Target, a bacterial MoaD/ThiS family protein: MAVVEFLGDLRKAAGRSTLDLEAGSVSGLLAALGNAISVQFASLLFNDGALQPDVEVLVNGRNIEFLQGLETDLGPTDRVTIFYSGVRGFPGG

Starting binder, a nanobody: QVQLAETGGGLVQPGGARTLSCAASESDISTFIVGWYRQAPGKPRELVAEISSLGGTNYGDSLKGRFTISRDNAANTVNLQMNNLAPEDTALYYCNAKGYTEVPLESYWGQGTQVTVSS

Predicted complex (target, then binder):
């Protein structure tokens, strides 16, 4: 079971700060999140198999853009952090 | 391919109760969002209840409290308990399973089971 942590407005949208899920890859994890929470929540994270441009995904503190992206493998002790990369609403905030 | 079979329909008296069951074959639906929908003649299909892979539930307006959705992942089934049935609950009830499998959302429907509430 990987541990997923949501920060900021994504925590509010998910209705929770963390969730344990079984997934072998980041893409599988994102699909499992949609099934676990809602299709509407999934649409905040990805569209047609692609990550939304303002969503950041870290695996054990490293952004997946420096790993294998959505194909990054996950194991049962991995921690995945999901958040928006910038300020939503107000500059600086 | 997911194949869904609904059971438990039939004739019931007003005030009565009934449990509908949706069983899946060919695929495990434990990771899917599973729901019950209903359609009465001449009316649009409407959500009755749905349950997420982790057990979160959502009910159609005014149905919560009378209807309860639950899932039994060991049996690969999702059940709808219906209580205090009234003639307006007469409809064809459908099971739907939907979810992501690392590709676009997939959605599967059963054939439906008729519930008829008579006087």
């Amino acid at each position: 079971m990987a541990v997923v942590e949501f920060l900021g407005d994504l925590r509010k949208a998910a209705g929770r700060s963390t969730l344990d899920l079984e997934a072998g890859s980041v893409s599988g994890l994102l699909a499992a999140l949609g099934n676990a929470i809602s299709v509407q929540f999934a649409s905040l994270l990805f569209n047609d198999g692609a990550l939304q441009p303002d969503v950041e995904v870290l695996v054990n503190g490293r952004n997946i853009e420096f790993l294998q992206g959505l194909e990054t493998d996950l194991g049962p002790t991995d921690r995945v952090t999901i958040f928006y990369s910038g300020v939503r609403g107000f500059p600086g905030g | 391919q997911v194949q869904l079979a609904e059971t438990g329909g039939g004739l019931v008296q007003p005030g009565g109760a009934r449990t509908l069951s949706c069983a899946a074959s060919e695929s495990d639906i434990s990771t899917f969002i599973v729901g019950w929908y209903r359609q009465a003649p001449g009316k649009p299909r409407e959500l009755v209840a749905e349950i997420s892979s982790l057990g979160g539930t959502n009910y159609g307006d005014s149905l919560k409290g009378r209807f309860t959705i639950s899932r039994d992942n060991a049996a690969n089934t999702v059940n709808l308990q219906m209580n205090n049935l009234a003639p307006e609950d007469t409809a064809l009830y459908y099971c739907n399973a939907k979810g992501y499998t690392e590709v676009p959302l997939e959605s599967y429907w059963g054939q439906g089971t008729q519930v008829t509430v008579s006087s």

The site centered on a helical stretch of the target, from Ser27 to Ala42, flanked by strand residues Leu19 and Leu21 and by loop residues including Phe46 and Gly49. The binder's CDR1 and CDR2 met target Asn35, while CDR3 lay along the helical surface. Both chains are numbered sequentially, without an antibody numbering scheme.

All structures and effects came from computation, and none was measured in the laboratory. Each candidate carried substitutions in the binder and was compared with the template, the best design up to that point.

The first candidate combined L54F and L105N. Leu54 in CDR2 had packed against target Leu19 and Ala36, and Leu105 in CDR3 against target Val39. The pair was predicted to be strongly deleterious. No reliable binding pose emerged, perhaps because one hydrophobic contact gained bulk while the other turned polar.

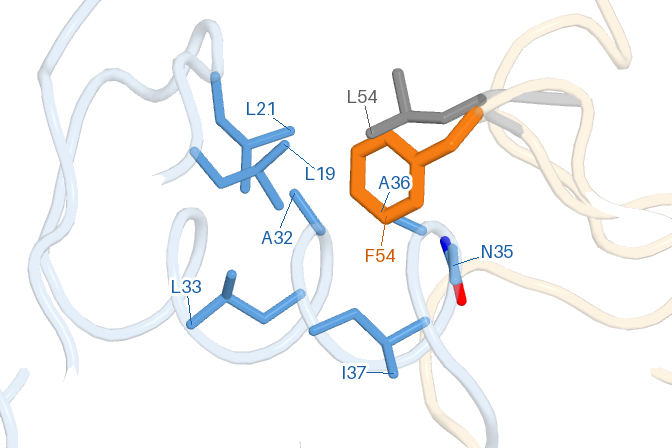
L54F overlaid on the template's pose near target Leu19 and Ala36, with the old side chain gray, the new one orange and target residues blue. Each close-up shows one of several predicted models, with close polar atoms joined by dashes; the text counts only contacts that most of the models share.

S53I came with E102Y. Ser53 had hydrogen-bonded to the backbone of target Asn35 and Ala36, and Glu102 to target Ser27. The prediction was again strongly deleterious, and the complex could not be modelled with confidence. Isoleucine lacks serine's hydroxyl, a possible cause that could not be separated from the change at 102.

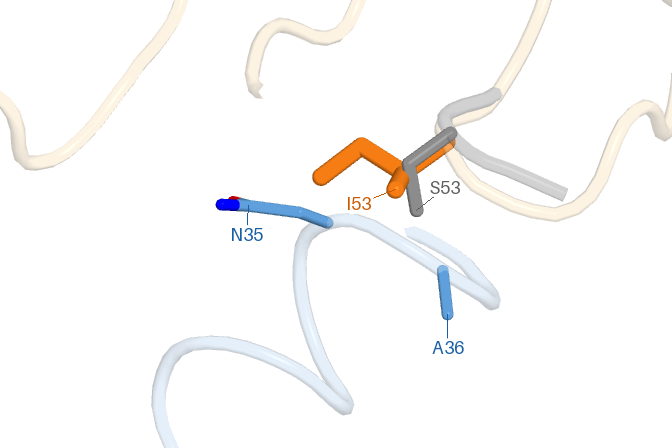
S53I overlaid on the template's pose beside target Asn35 and Ala36.

S52L and P104F replaced a serine that hydrogen-bonded to the backbone of target Ala36 and a proline with no stable contact. Together they were predicted to be strongly beneficial, and the candidate became the template. Leu52 gave up the hydrogen bond but packed against target Ala36 and Ile37, while Phe104 grazed target Asp48 and Gly49. Added nonpolar contact may have helped, though neither substitution was tested alone.

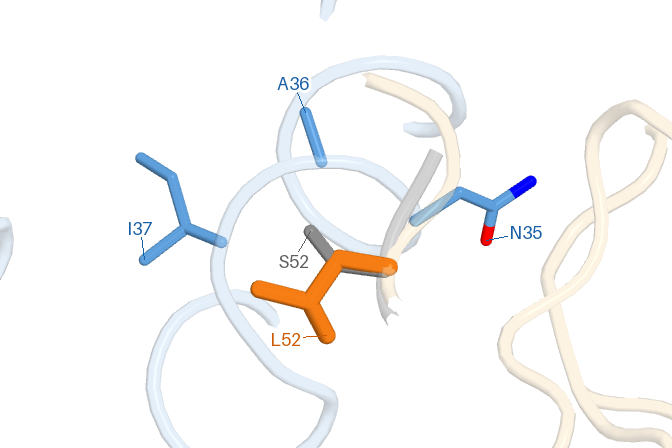
S52L with target Asn35, Ala36 and Ile37.

G99L and E102S altered two CDR3 residues that, in this template, only brushed target Asn35 and Ala31, respectively. This pair was predicted to be beneficial and was carried forward. Both new side chains made only slight contact, but the binder's Tyr100 now packed on target Asn35, and its Val103 on target Leu30 and Leu70. Binder Thr31 and Lys98 each lost a contact. The gain may have come from the loop settling differently.

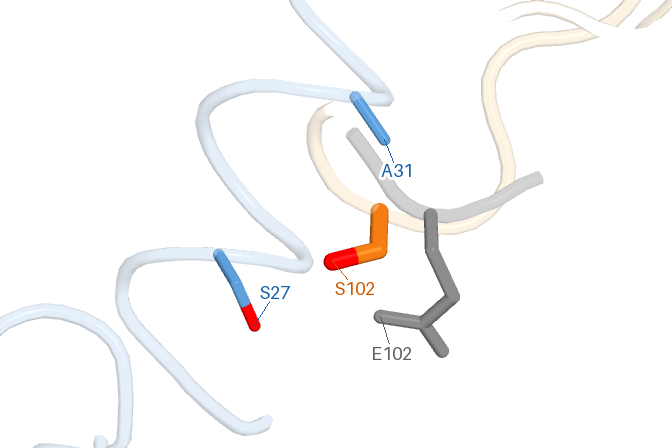
E102S with target Ser27 and Ala31.

Y100V shrank a residue that had spanned target Ala31, Gly34, Asn35, Val39, Ala42 and Phe46. On its own, it was predicted to be beneficial, and it entered the template. Valine kept the first four contacts and the backbone hydrogen bond to Asn35. Binder Leu54 gained packing on target Leu19 and Leu21, and Ser102 on target Ser27, although Val103 lost contacts. A compact side chain probably let the neighboring loops sit more favorably.

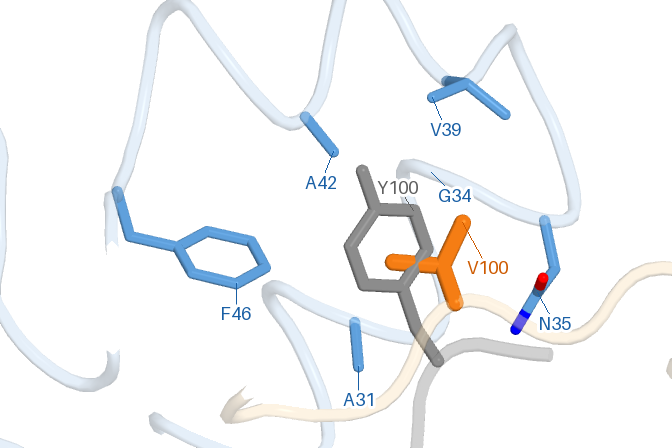
Y100V among target Ala31, Gly34, Asn35, Val39, Ala42 and Phe46.

T31P and L54Y followed. Binder Thr31 had hardly reached target Asn35, whereas Leu54 nestled against target Leu19, Leu21 and Ala36. The combination was predicted to be strongly deleterious and gave no dependable pose. As with L54F, an aromatic ring may have fitted this patch poorly, but proline could also have disturbed CDR1.

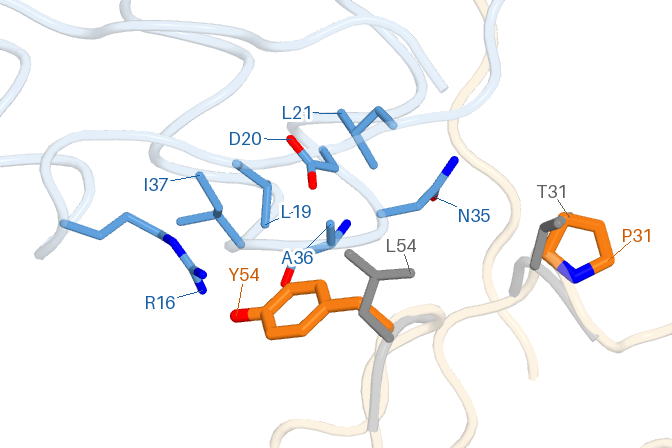
L54Y and T31P overlaid on the template's pose near target Leu19, Leu21 and Asn35.

T31P was then paired with S102D. Besides the marginal Thr31, this changed a serine that packed on target Ser27 and shared a backbone hydrogen bond with target Gly49. A deleterious effect was predicted. Pro31 remained peripheral, and Asp102 kept the Ser27 contact but lost the bond to Gly49, which may account for part of the cost.

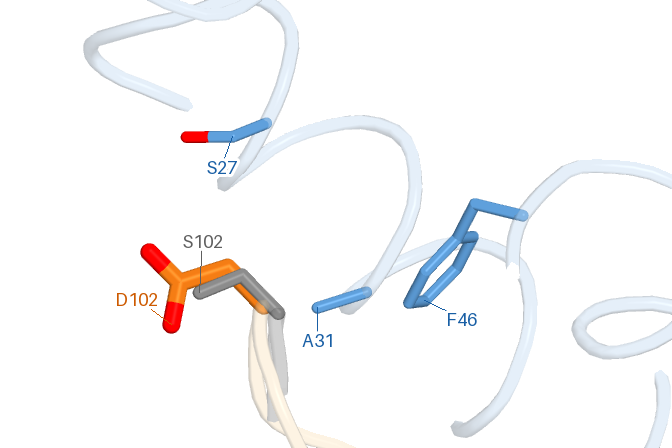
S102D with target Ser27, Ala31 and Phe46.

V100I, S102H and V103R reworked CDR3 where Val100 lay on the target helix, Ser102 bonded to target Gly49 and Val103 skimmed target Asp48 and Gly49. The set was predicted to be strongly deleterious. With three simultaneous changes and no trustworthy pose, the cause remained unclear.

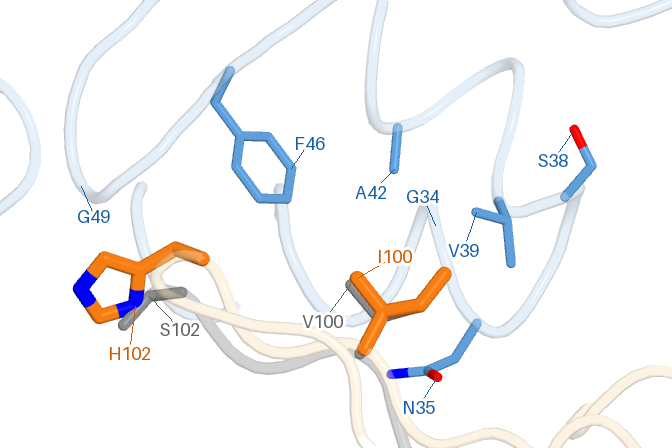
V100I and S102H near target Asn35, Val39, Phe46 and Gly49.

Another candidate joined S53G, V100I and S102E, changing two residues bonded to target Asn35 and one bonded to target Gly49. This too was predicted to be strongly deleterious, with its placement left uncertain. Disturbing several anchors at once may have been too much.

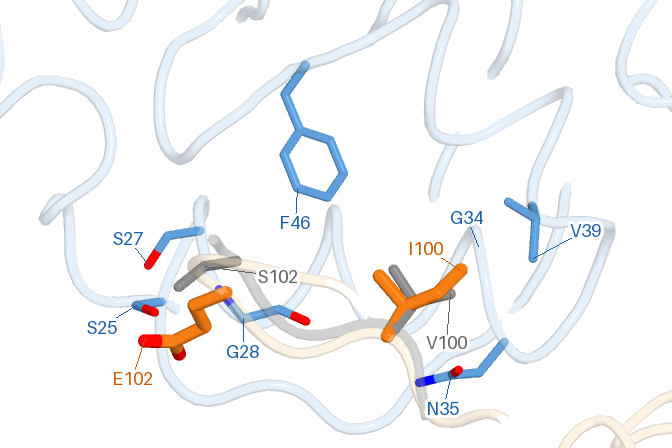
V100I and S102E near target Ser27, Asn35, Val39 and Phe46.

I33M changed only the CDR1 isoleucine that packed against target Asn35. The substitution was predicted to be strongly deleterious, and no convincing complex formed. Methionine is also hydrophobic but is longer and more flexible, so isoleucine's particular shape probably mattered.

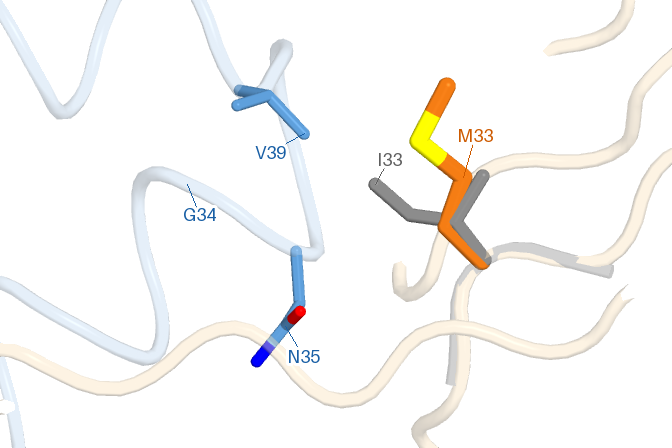
I33M overlaid on the template's pose near target Gly34, Asn35 and Val39.

T31N exchanged the threonine at the fringe of target Asn35 for another polar residue. It was predicted to be neutral, and the template stood. Asn31 made equally little contact, consistent with a position at the edge of the interface.

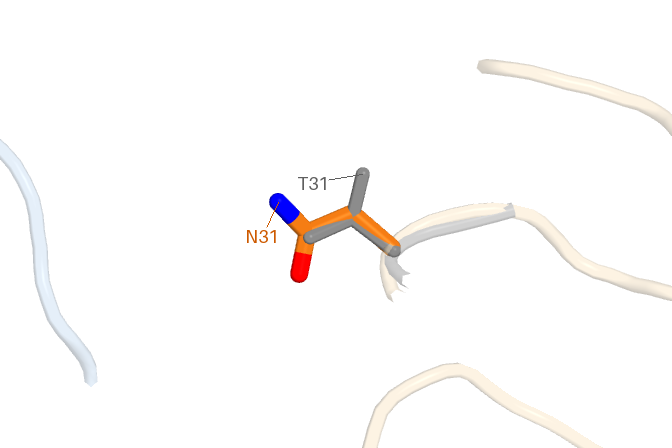
T31N, with no target residue near enough to be drawn.

V100F and S102E replaced the valine on the target helix and the serine bonded to target Gly49. The predicted effect was strongly deleterious. Phe100 reached target Ala42 and Phe46, as tyrosine had, and Glu102 made its backbone bond to target Ala31 instead. Binder Val103 gained contacts, but Leu54 lost target Leu19 and Leu21, and Leu105 lost target Val39. Extra packing in one place apparently came at the expense of the fit elsewhere.

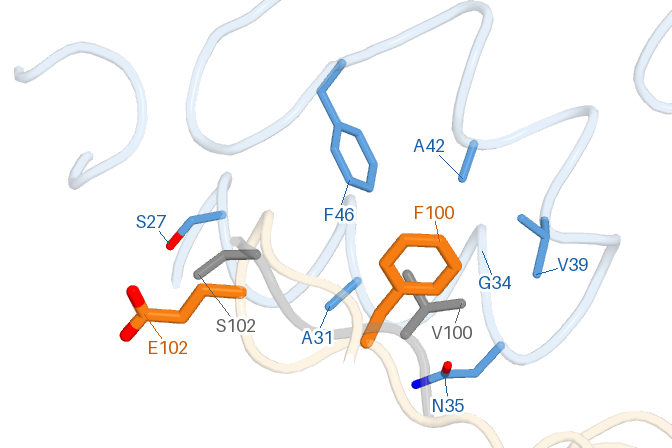
V100F and S102E with target Ser27, Ala31, Ala42 and Phe46.

L52S, S102W and F104G came together. Leu52 had packed on target Ala36 and Ile37, Ser102 had met target Ser27 and Gly49, and Phe104 no longer held any stable contact. The trio was predicted to be beneficial and became the template. Trp102 packed against target Ser27, Leu30, Phe46, Gly49, Ala50, Leu51 and Leu70, keeping the backbone bond to Gly49 and adding a second bond to that residue's backbone. Ser52 regained its bond to Ala36, and Gly104 stayed clear of the target. Binder Ile33 picked up target Ser38, while Leu54 lost target Leu21. The indole, a broad ring with a hydrogen-bond donor, plausibly suited this largely hydrophobic pocket, though its contribution was not isolated.

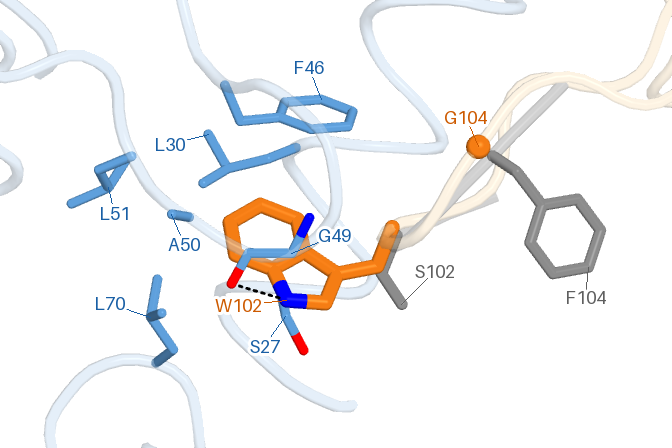
S102W and F104G with target Leu30, Phe46, Gly49, Leu51 and Leu70.

S52D, S53T and V103S changed both serines bonded to the backbone of target Ala36, plus a valine lightly touching target Asp48 and Gly49. They were predicted to be strongly deleterious. Asp52 and Thr53 both lost their bonds to Ala36, Ser103 stayed marginal, and binder Ile33 lost target Ser38. Aspartate normally cannot donate a side-chain hydrogen bond, and threonine's methyl group may have hindered the fit at 53.

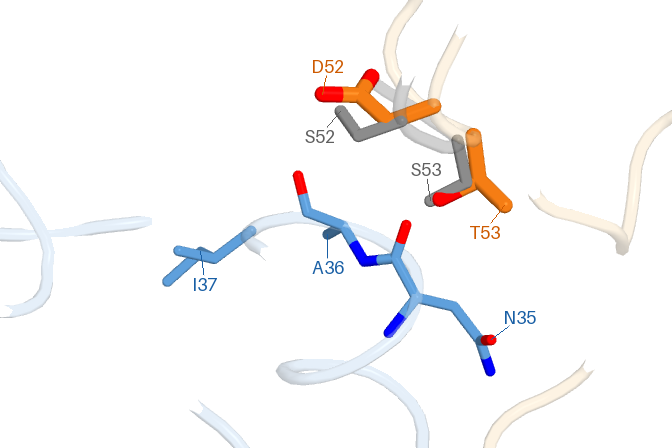
S53T and S52D with target Asn35, Ala36 and Ile37.

S52T alone added a methyl group to the serine that bonded to and packed on target Ala36. The prediction was neutral, so serine stayed. Threonine preserved both interactions, suggesting that there was room for the methyl but little to gain from it.

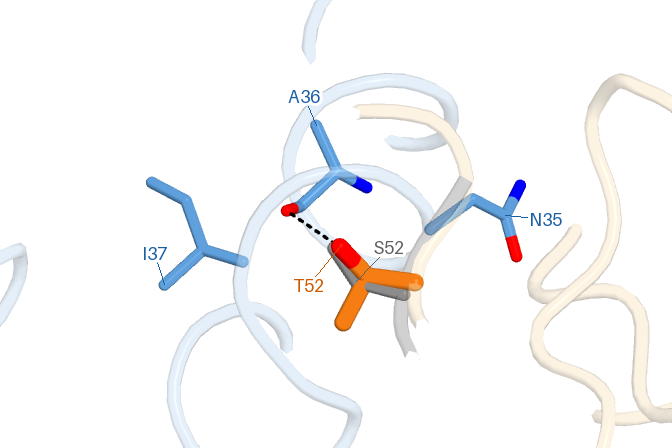
S52T with target Asn35, Ala36 and Ile37.

I33L and L99R replaced the isoleucine resting on target Asn35 and Ser38 and the leucine just grazing Asn35. The pair was predicted to be deleterious. Both new residues touched the same partners as before, so the contacts did not explain the result.

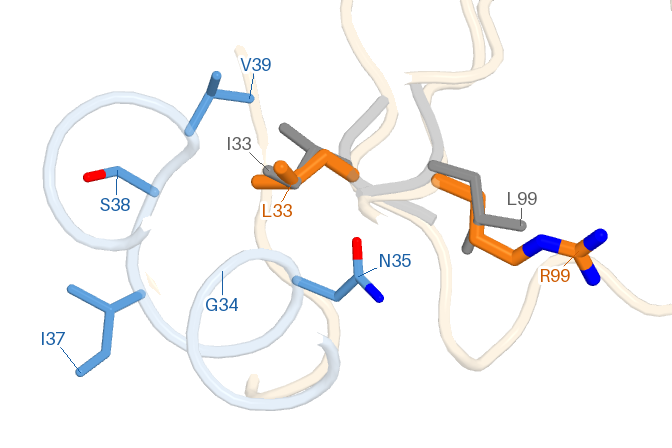
I33L and L99R near target Asn35, Ser38 and Val39.

I33H was combined with L105A, changing that same isoleucine and the leucine packed against target Val39. A strongly deleterious effect was predicted. His33 retained only a faint contact with Asn35, and Ala105 had no lasting contact at all. The loss of two aliphatic supports was the likely reason.

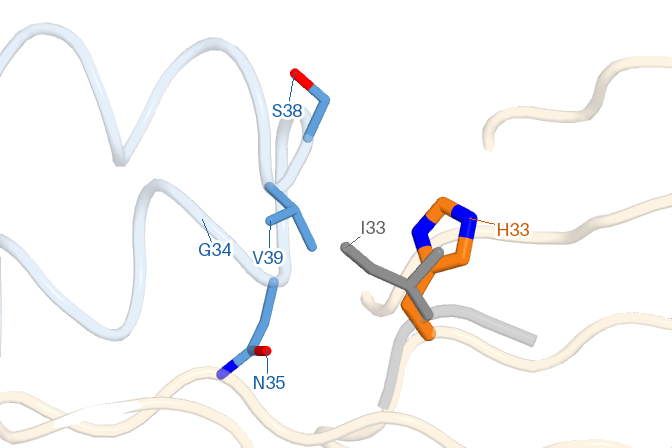
I33H near target Asn35, Ser38 and Val39.

T31S, S53D and L54R altered the peripheral threonine, the serine bonded to target Asn35 and Ala36, and the leucine on target Leu19 and Ala36. This candidate was predicted to be strongly deleterious and could not be placed reliably. Charged groups were probably ill suited to backbone carbonyls and a nonpolar patch.

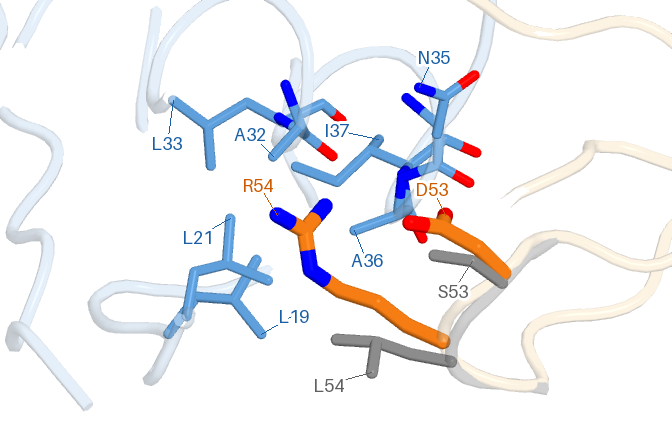
S53D and L54R overlaid on the template's pose near target Leu19, Asn35 and Ala36.

T31S, L99E and L105F changed two residues at the margin of target Asn35 and the leucine against target Val39. Together they were predicted to be strongly deleterious. Ser31 and Glu99 remained marginal and Phe105 still packed on Val39, leaving no evident cause in the contacts.

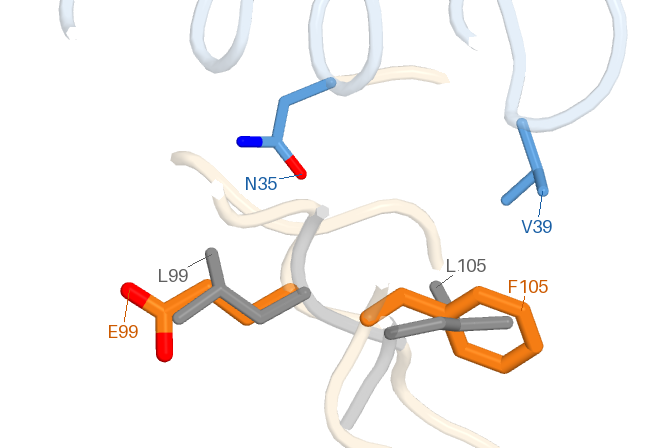
L105F and L99E with target Asn35 and Val39.

The best design overall was the template that arose from L52S, S102W and F104G: QVQLAETGGGLVQPGGARTLSCAASESDISTFIVGWYRQAPGKPRELVAEISSLGGTNYGDSLKGRFTISRDNAANTVNLQMNNLAPEDTALYYCNAKLVTWVGLESYWGQGTQVTVSS

With Ser52 restored, it differed from the start by G99L, Y100V, E102W and P104G. Its interface was modelled with confidence, and the changes together were predicted to be strongly beneficial.

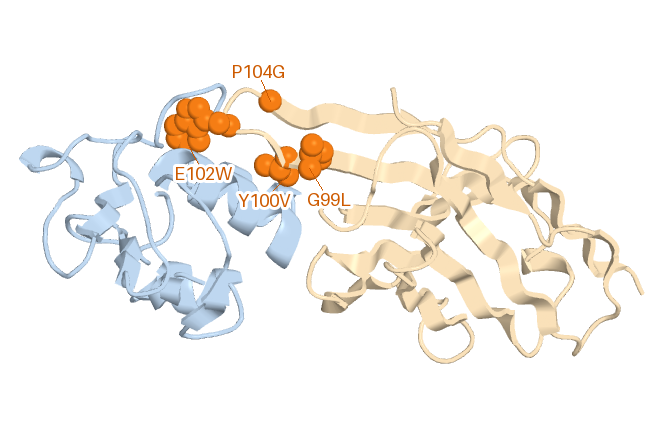
The final complex, with the target pale blue, the binder pale orange and side chains that differ from the start as orange spheres.

For this target, the predictions favored a binder that gripped the backbone of Asn35 and Ala36 and packed hydrophobic side chains around them. In CDR3, that meant a compact valine at 100 against the helix, tryptophan at 102 in the pocket lined by target Leu30, Phe46, Leu51 and Leu70, and leucine at 105 on target Val39. In the other loops, it meant isoleucine at 33, serine at 53 and leucine at 54. Position 52 accepted serine or threonine, and leucine served in earlier templates. Positions 31 and 104 made little direct contact.

The predictions argued against methionine at 33 and favored valine over tyrosine at 100, both on the evidence of single substitutions. Less certainly, because the changes came in combinations, they disfavored other replacements at 33, 53 and 105, aromatic or charged residues at 54, charges at 52 and 99, isoleucine or phenylalanine at 100, and acidic residues at 102.